The target was dUTP diphosphatase, the enzyme that hydrolyses dUTP and thereby helps keep uracil out of DNA.

Target sequence: MKLLIKRIDKSLPIPSYQTKGAVAFDLYARIDTIIKPWTPTIVPTNIIVKVPEGYFLMLASRSSTPLKKHVIVANGIGVIDEDYHGDKDEIGVQLLNFSQEDVRIKKGDRIAQALLVSIAKVQDFEEVDSISCKSRGGFGSTKGHS

The target site combined nonpolar side chains on strands (M58, I72, L96, L115) and loops (V23, W38, P40, I77, F98) with hydrogen-bonding groups along S61–S63 and A74–I77. The starting design, an 88-residue minibinder, met it through helix 1, helix 3 and the loop preceding helix 3.

Starting binder sequence: QSLGDFLAEDQRMQRALQRLFAILRDPNPDEAEMERVYREADRLYDYLAENFLGSFPELEDHVELRIAMAEAMRERLRARIEAARARQ

Folding the sequences together gives this model.
Amino acid sequence: MKLLIKRIDKSLPIPSYQTKGAVAFDLYARIDTIIKPWTPTIVPTNIIVKVPEGYFLMLASRSSTPLKKHVIVANGIGVIDEDYHGDKDEIGVQLLNFSQEDVRIKKGDRIAQALLVSIAKVQDFEEVDSISCKSRGGFGSTKGHS
Amino acid sequence: QSLGDFLAEDQRMQRALQRLFAILRDPNPDEAEMERVYREADRLYDYLAENFLGSFPELEDHVELRIAMAEAMRERLRARIEAARARQ
């Protein structure tokens, strides 16, 4: 399968997998940014992605150089869905610096990683009066056993 | 360990961070809320370390950073609690 992408600044790399077995690709900072301690800051990643139907793009933190300085993706696991691909829908990563020193992000730094994850979408929802009298997994067990 | 379990814990971490940010913005935060967020950071530290470290090679950096952040959250909250008690 091919992932359709648009770069905003074409001097920055097209995403790639770093190794043959890698399942995540790097996201690069489009601009220079200073991230102050405990001050969440959105850094643009230079790309717009058309996520295929049946998938979402998962964003995750990366500690590798140059960002081994206590910086994380602050909004947790980011989720980019199929509808987020318009000309203004550049992927942004909210970074949190949880150290006591300013962190300088330079244009071209690897600031996060992204994975394409398959999902099961339901076709419809059916409301019922009760789920089950025996309480299976998911919410704990009755009497337990479950 | 499933990816779904990891995603659920990561969402709990995100909610704890939002509560921490609210505490940091409040000039007079509720001490009981600070202690609740401290205990959640403590739980997240233990749970991630015990259940997800080493489980997802492509996300190992993410897991390690989350563990380090949980520790930093506890330290930041401890400082805030001390500051609040000093104003009494």

All structures and binding outcomes were computed, and none was measured. Each round introduced substitutions into the incumbent, the best design up to that point.

## Round 1: Q14R, F21V, L24V

On helix 1, Q14 had hydrogen-bonded to the target backbone at A74–G76, F21 had touched target P40 and L96, and L24 target W38. Modelled in complex, the variant seemed no different as a binder and was not retained. R14 touched target N75 without those bonds, V21 kept only target P40, and V24 still reached target W38. A new contact between binder L17 and target A74 may have offset the losses.

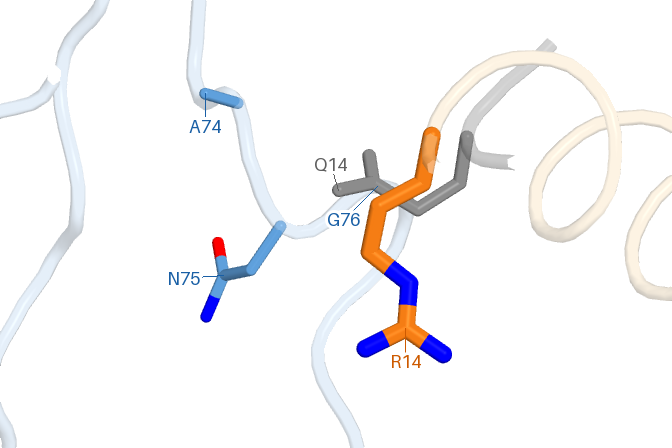
Q14R beside target A74, N75 and G76, with the old side chain gray, the new one orange and target residues blue. Here and below, any dashes link polar atoms that lie close in one sampled model; some don't hold up in repeat predictions, and the text doesn't count them.

## Round 2: F6W, D61Y, L65V

F6 on helix 1 had grazed target I77; on helix 3, D61 had engaged target R62 and S63, and L65 target S63 and I72. With these substitutions, predicted affinity fell. The variant could not be placed reliably, although loss of the aspartate's hydrogen bond to target S63 and valine's shorter reach were plausible causes.

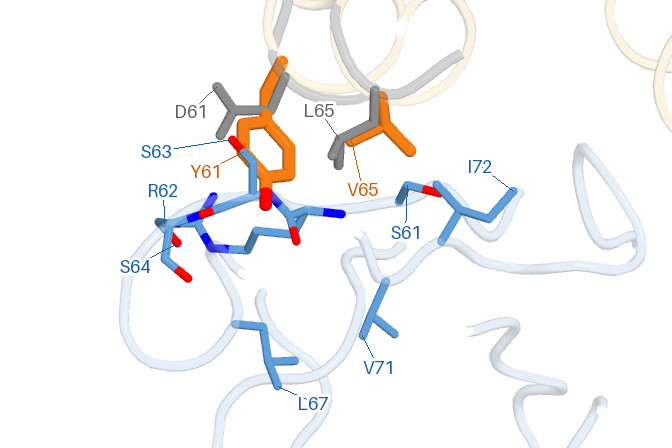
D61Y and L65V, laid onto the earlier pose, near target R62, S63 and I72.

## Round 3: D10E, F21R, A70L

D10 on helix 1 had hydrogen-bonded to the backbone of target I77, and F21 had covered target P40 and L96; A70 on helix 3 had no steady partner. The variant was expected to bind far more weakly than the incumbent. Its position was uncertain, but arginine may have brought charge into a nonpolar patch.

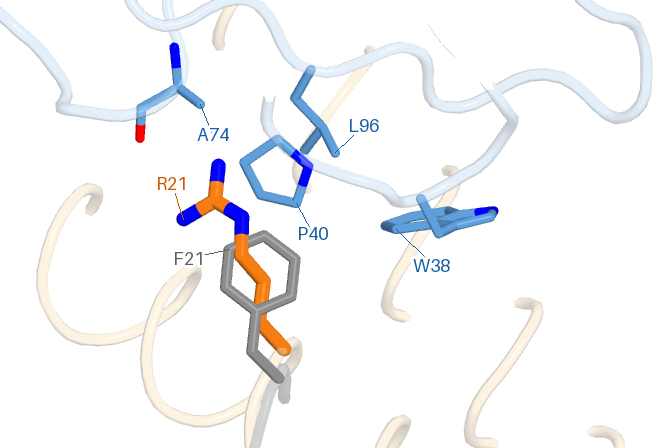
F21R, laid onto the earlier pose, near target W38, P40 and L96.

## Round 4: E58K, L59R, L65R

In the binder's loop, E58 had touched target V23, and L59 target M58 and L115; further along, L65 had met target S63 and I72. Binding was predicted to be far weaker than the incumbent's. No dependable complex emerged, possibly because cationic side chains suited these largely nonpolar partners poorly.

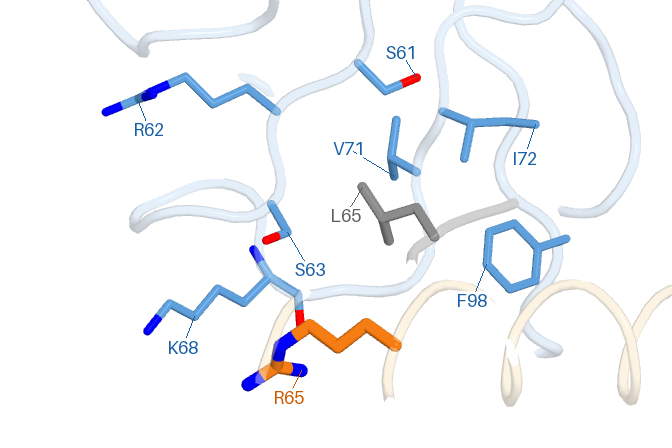
L65R, laid onto the earlier pose, near target S63, K68, I72 and F98.

## Round 5: L3H, F21A, E58L

L3 on helix 1 had lacked a steady contact, whereas F21 had lain against target P40 and L96, and E58 against target V23. The computed verdict was far worse. The binding mode was unresolved; removing nearly the whole side chain at binder position 21 may have left a gap.

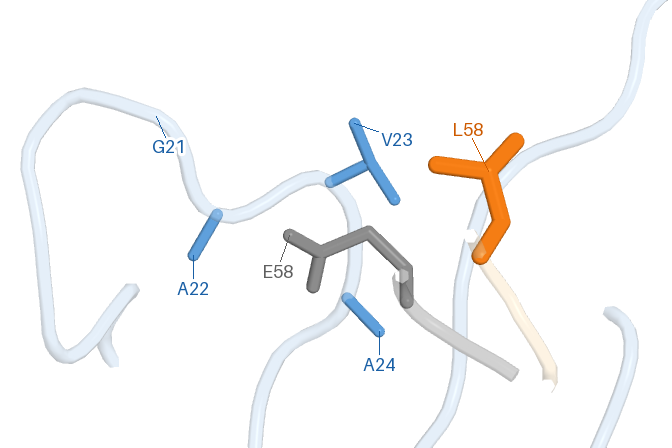
E58L beside target G21, A22, V23 and A24.

## Round 6: E58D, H62Y

E58 had touched target V23, while H62 on helix 3 had sat against target A60, S61 and I77, hydrogen-bonding to the serine's backbone. In the model, the variant appeared a weaker binder. Its placement was unreliable, but the longer tyrosine perhaps could not reproduce histidine's bond.

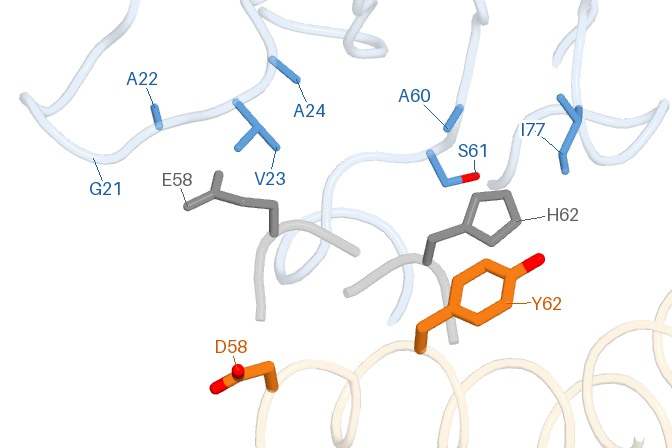
H62Y and E58D near target V23, A60, S61 and I77.

## Round 7: Q14L, L17I, H62L

Q14 and H62 had both bonded to the target backbone, and L17 on helix 1 had touched target L96. Predicted affinity dropped sharply, and no credible arrangement was found. Leucine side chains cannot hydrogen-bond, so losing both polar anchors together may have been responsible.

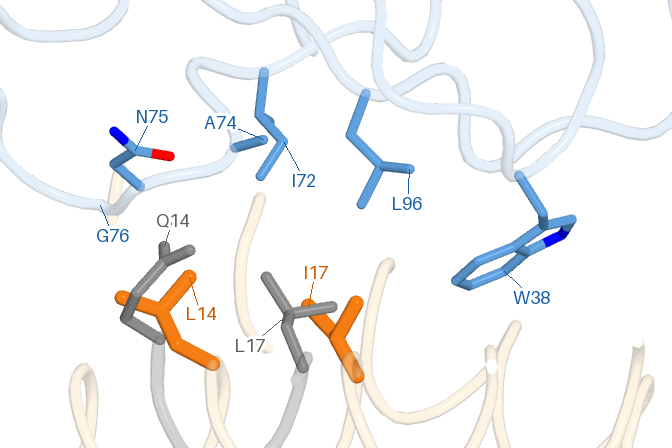
Q14L and L17I near target A74, N75, G76 and L96.

## Round 8: E58F, D61G

E58 had contacted target V23, and D61 target R62 and S63. Binding was expected to match that of the incumbent, which stayed. F58 reached target V23 and L115 and bonded through its backbone to target Q113, while G61 only brushed target S63. Binder L59 lost target M58, and binder R66 its bond to target G76. Gains and losses may have cancelled.

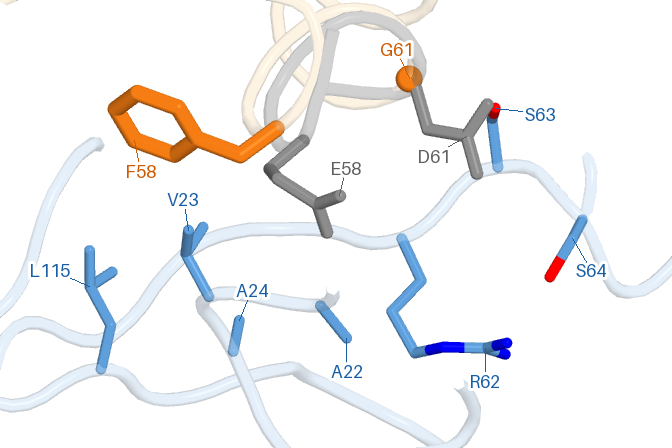
E58F and D61G near target V23, R62, S63 and L115.

## Round 9: D10F, L65H

D10 had engaged target G76 and I77, and L65 target S63 and I72. Computed binding was far weaker than the incumbent's, with no trustworthy geometry. Phenylalanine could not supply the aspartate's hydrogen bond, and histidine may have fitted the leucine's place poorly.

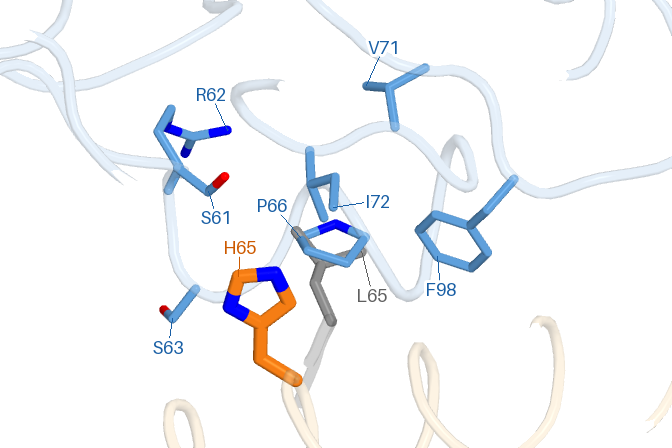
L65H near target S63, I72 and F98.

## Round 10: D10E, R76N

D10 had touched target G76 and bonded to target I77, while R76 on helix 3 had rested on target W38. The prediction was for better binding, and the variant became the incumbent.

E10 lay against target I77 without the hydrogen bond, and N76 still touched target W38. Binder F6 and L7 gained target M58, with L7 leaving target I77, and binder L17 exchanged target L96 for I72. This repacking of helix 1 may have helped, but neither substitution was tested alone.

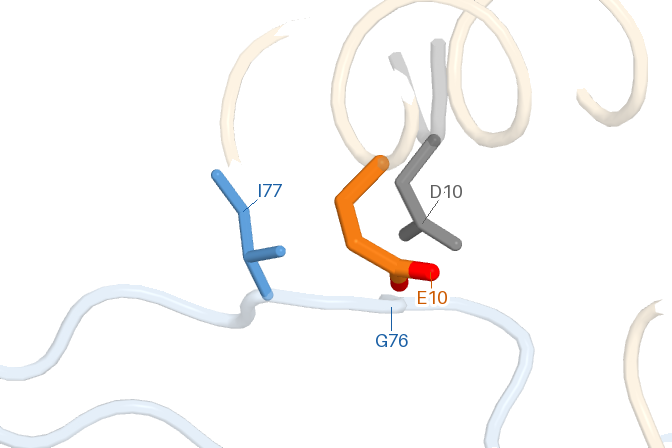
D10E beside target G76 and I77.

## Round 11: L17R, L65R

In the new incumbent, L17 had touched target I72 and A74, and L65 target S61–S63 and K69. The modelled variant seemed a far weaker binder and had no settled position. Burying arginines was probably costly, particularly near the positive charges of target R62 and K69.

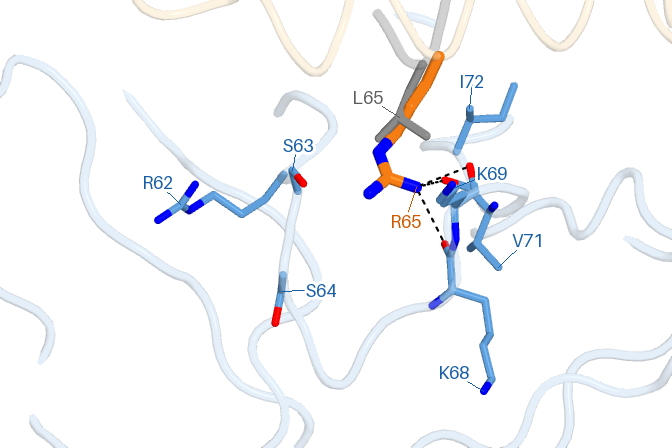
L65R near target R62, S63, K69 and I72.

## Round 12: L3F, L20F, R66T

On helix 1, L3 had grazed target V117 and L20 had touched target W38; on helix 3, R66 had bonded to the backbone of target V73. Predicted affinity rose, and all three substitutions were carried forward.

F3 reached target M58 and I77, F20 stayed on target W38, and T66 only skimmed target I72. Binder E10 now bonded to the backbone of target I77, and binder L7 returned to that residue as it and F6 left target M58. Broader aromatic packing may have outweighed the arginine's lost bond, although the contributions were not separated.

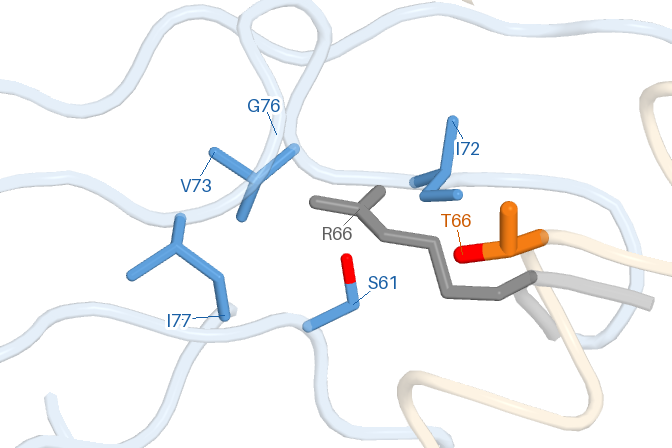
R66T near target I72, V73 and G76.

## Round 13: F3H, L59A

F3 and L59 had both covered target M58, with F3 also on target I77. The variant was expected to bind much more weakly than the incumbent. No reliable complex was obtained, but a polar ring and a lone methyl group would plausibly cover this hydrophobic patch less well.

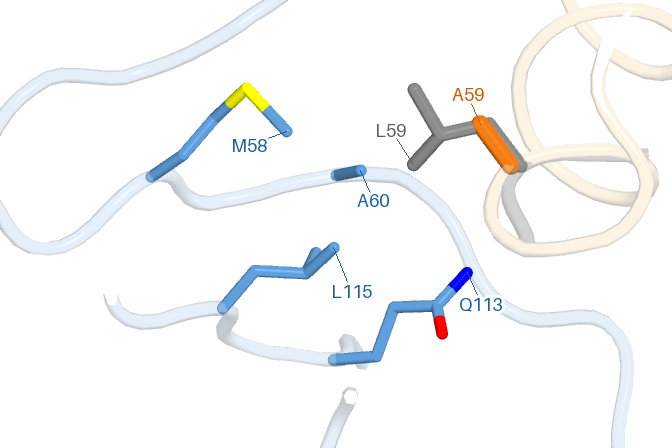
L59A, laid onto the earlier pose, near target M58, A60, Q113 and L115.

## Round 14: A68E, E82R

On helix 3, A68 had touched target F98, and E82 had no steady partner. Predicted binding was on par with the incumbent's, and neither substitution was kept. E68 still met target F98 and R82 remained unengaged, while binder L65 lost target K69. Position 68 perhaps lay near enough to solvent to accept a charge.

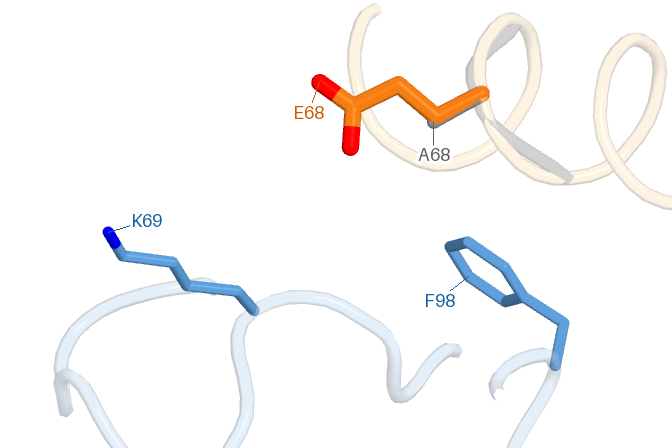
A68E beside target K69 and F98.

## Round 15: L17R, L65F

L17 had touched target L96, and L65 had nestled among target S63, K69, I72 and F98. The computed result was far worse, and the binder's placement was doubtful. Charge at binder position 17, excess bulk at 65, or both may have disrupted packing.

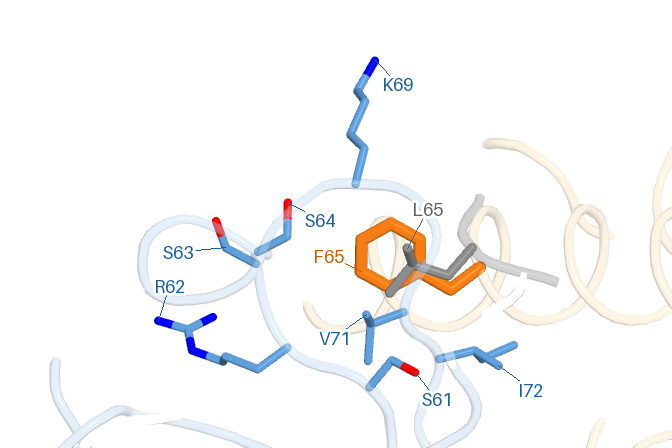
L65F near target S63, K69 and I72.

## Round 16: F3L, M69W

F3 had covered target M58 and I77, while M69 on helix 3 had lain among target W38, I72 and F98. The modelled variant appeared a far weaker binder and could not be positioned with confidence. Earlier incumbents had accommodated L3, which suggested crowding by tryptophan, although losing the phenyl ring may also have mattered.

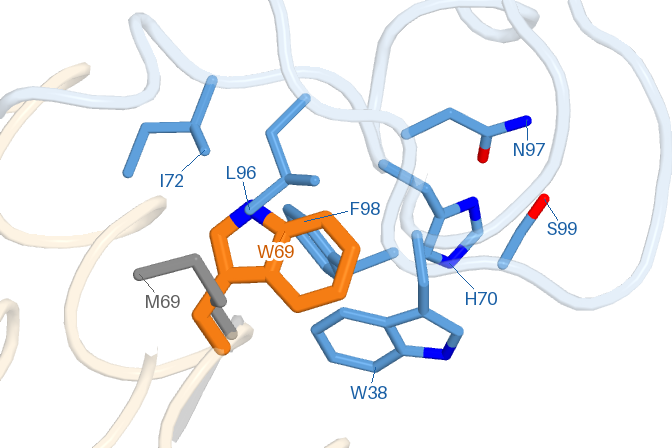
M69W, laid onto the earlier pose, near target W38, I72, L96 and F98.

## Round 17: E10L, A68I

E10 had touched target G76 and bonded to target I77, and A68 had met target F98. Predicted affinity fell steeply. L10 and I68 kept the packing, but the bond disappeared, as did that from binder Q14 to target A74. New contacts from binder H62 to target I72 and G76 apparently did not compensate, though a cost from the branched isoleucine could not be excluded.

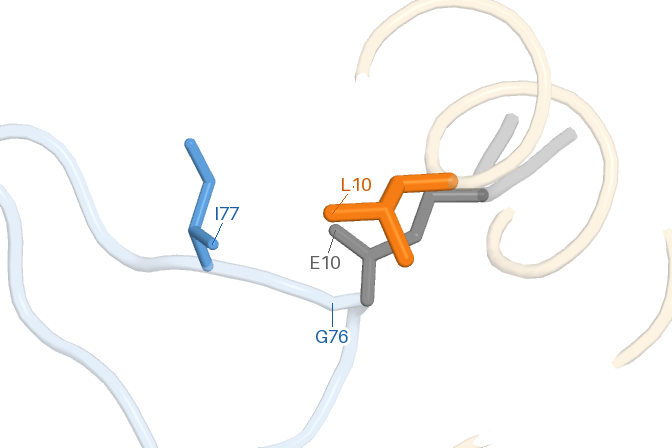
E10L beside target G76 and I77.

## Round 18: E10D, T66R

These substitutions restored starting residues where E10 had engaged target G76 and I77 and T66 had skimmed target I72. Far weaker binding than the incumbent's was expected. D10 kept the bond to target I77, whereas R66 only brushed target I72–G76. Binder F21 lost target W38 and binder L65 lost target F98, but hydrogen bonds formed to target G76 and Q113. The contacts did not readily explain so large a decline.

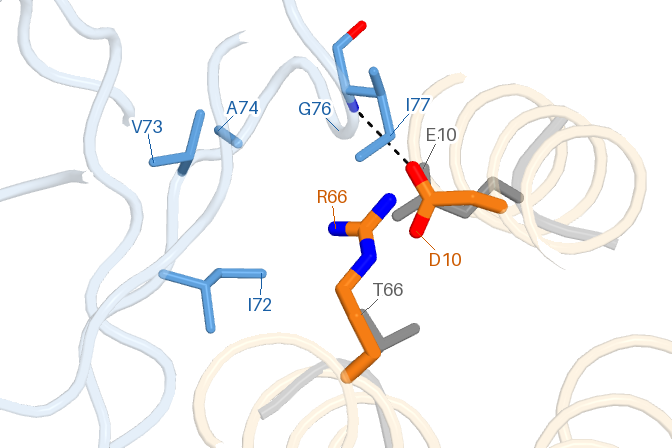
E10D and T66R near target I72, V73, A74, G76 and I77.

## The resulting design

The best design was that of round 12, carrying L3F, D10E, L20F, R66T and R76N. Its interface was modelled with confidence, and it was predicted to bind far better than the starting design.

Final binder sequence: QSFGDFLAEEQRMQRALQRFFAILRDPNPDEAEMERVYREADRLYDYLAENFLGSFPELEDHVELTIAMAEAMRENLRARIEAARARQ

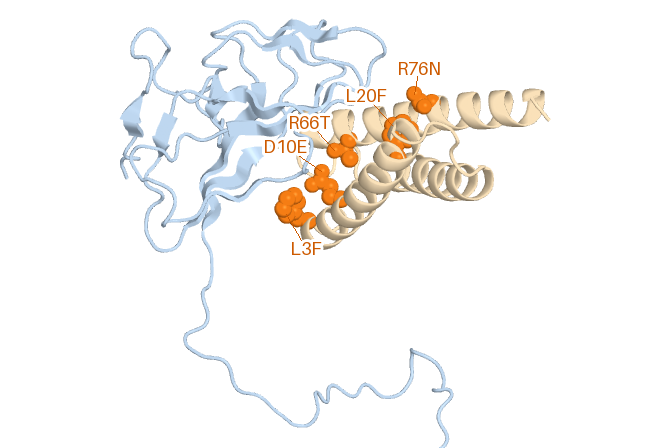
The final complex, with the target pale blue, the binder pale orange and side chains that differ from the start as orange spheres.

The predictions favored broad hydrophobic coverage. At one end, binder F3, L7 and L59 covered target M58 and I77; at the other, binder L17, F20, F21 and L24 covered target W38, P40 and L96. On helix 3, medium-sized nonpolar L65 and M69 met target I72 and F98, alongside the small binder residues A68 and A72. The target's loop backbone was matched by polar binder side chains: an acid at position 10, glutamate in the best design, with histidine at 62 and a more replaceable glutamine at 14.

Binder positions 14, 21, 24, 58, 61 and 68 accepted certain changes without predicted gain. The predictions disfavored variants with arginine at 17, 21, 59 or 65, alanine at 21 or 59, histidine at 3, a nonpolar residue at 10, tryptophan at 69, or any tested replacement of H62 or L65, as well as the joint return to D10 and R66. Because substitutions always came in groups, each of these preferences remained an inference.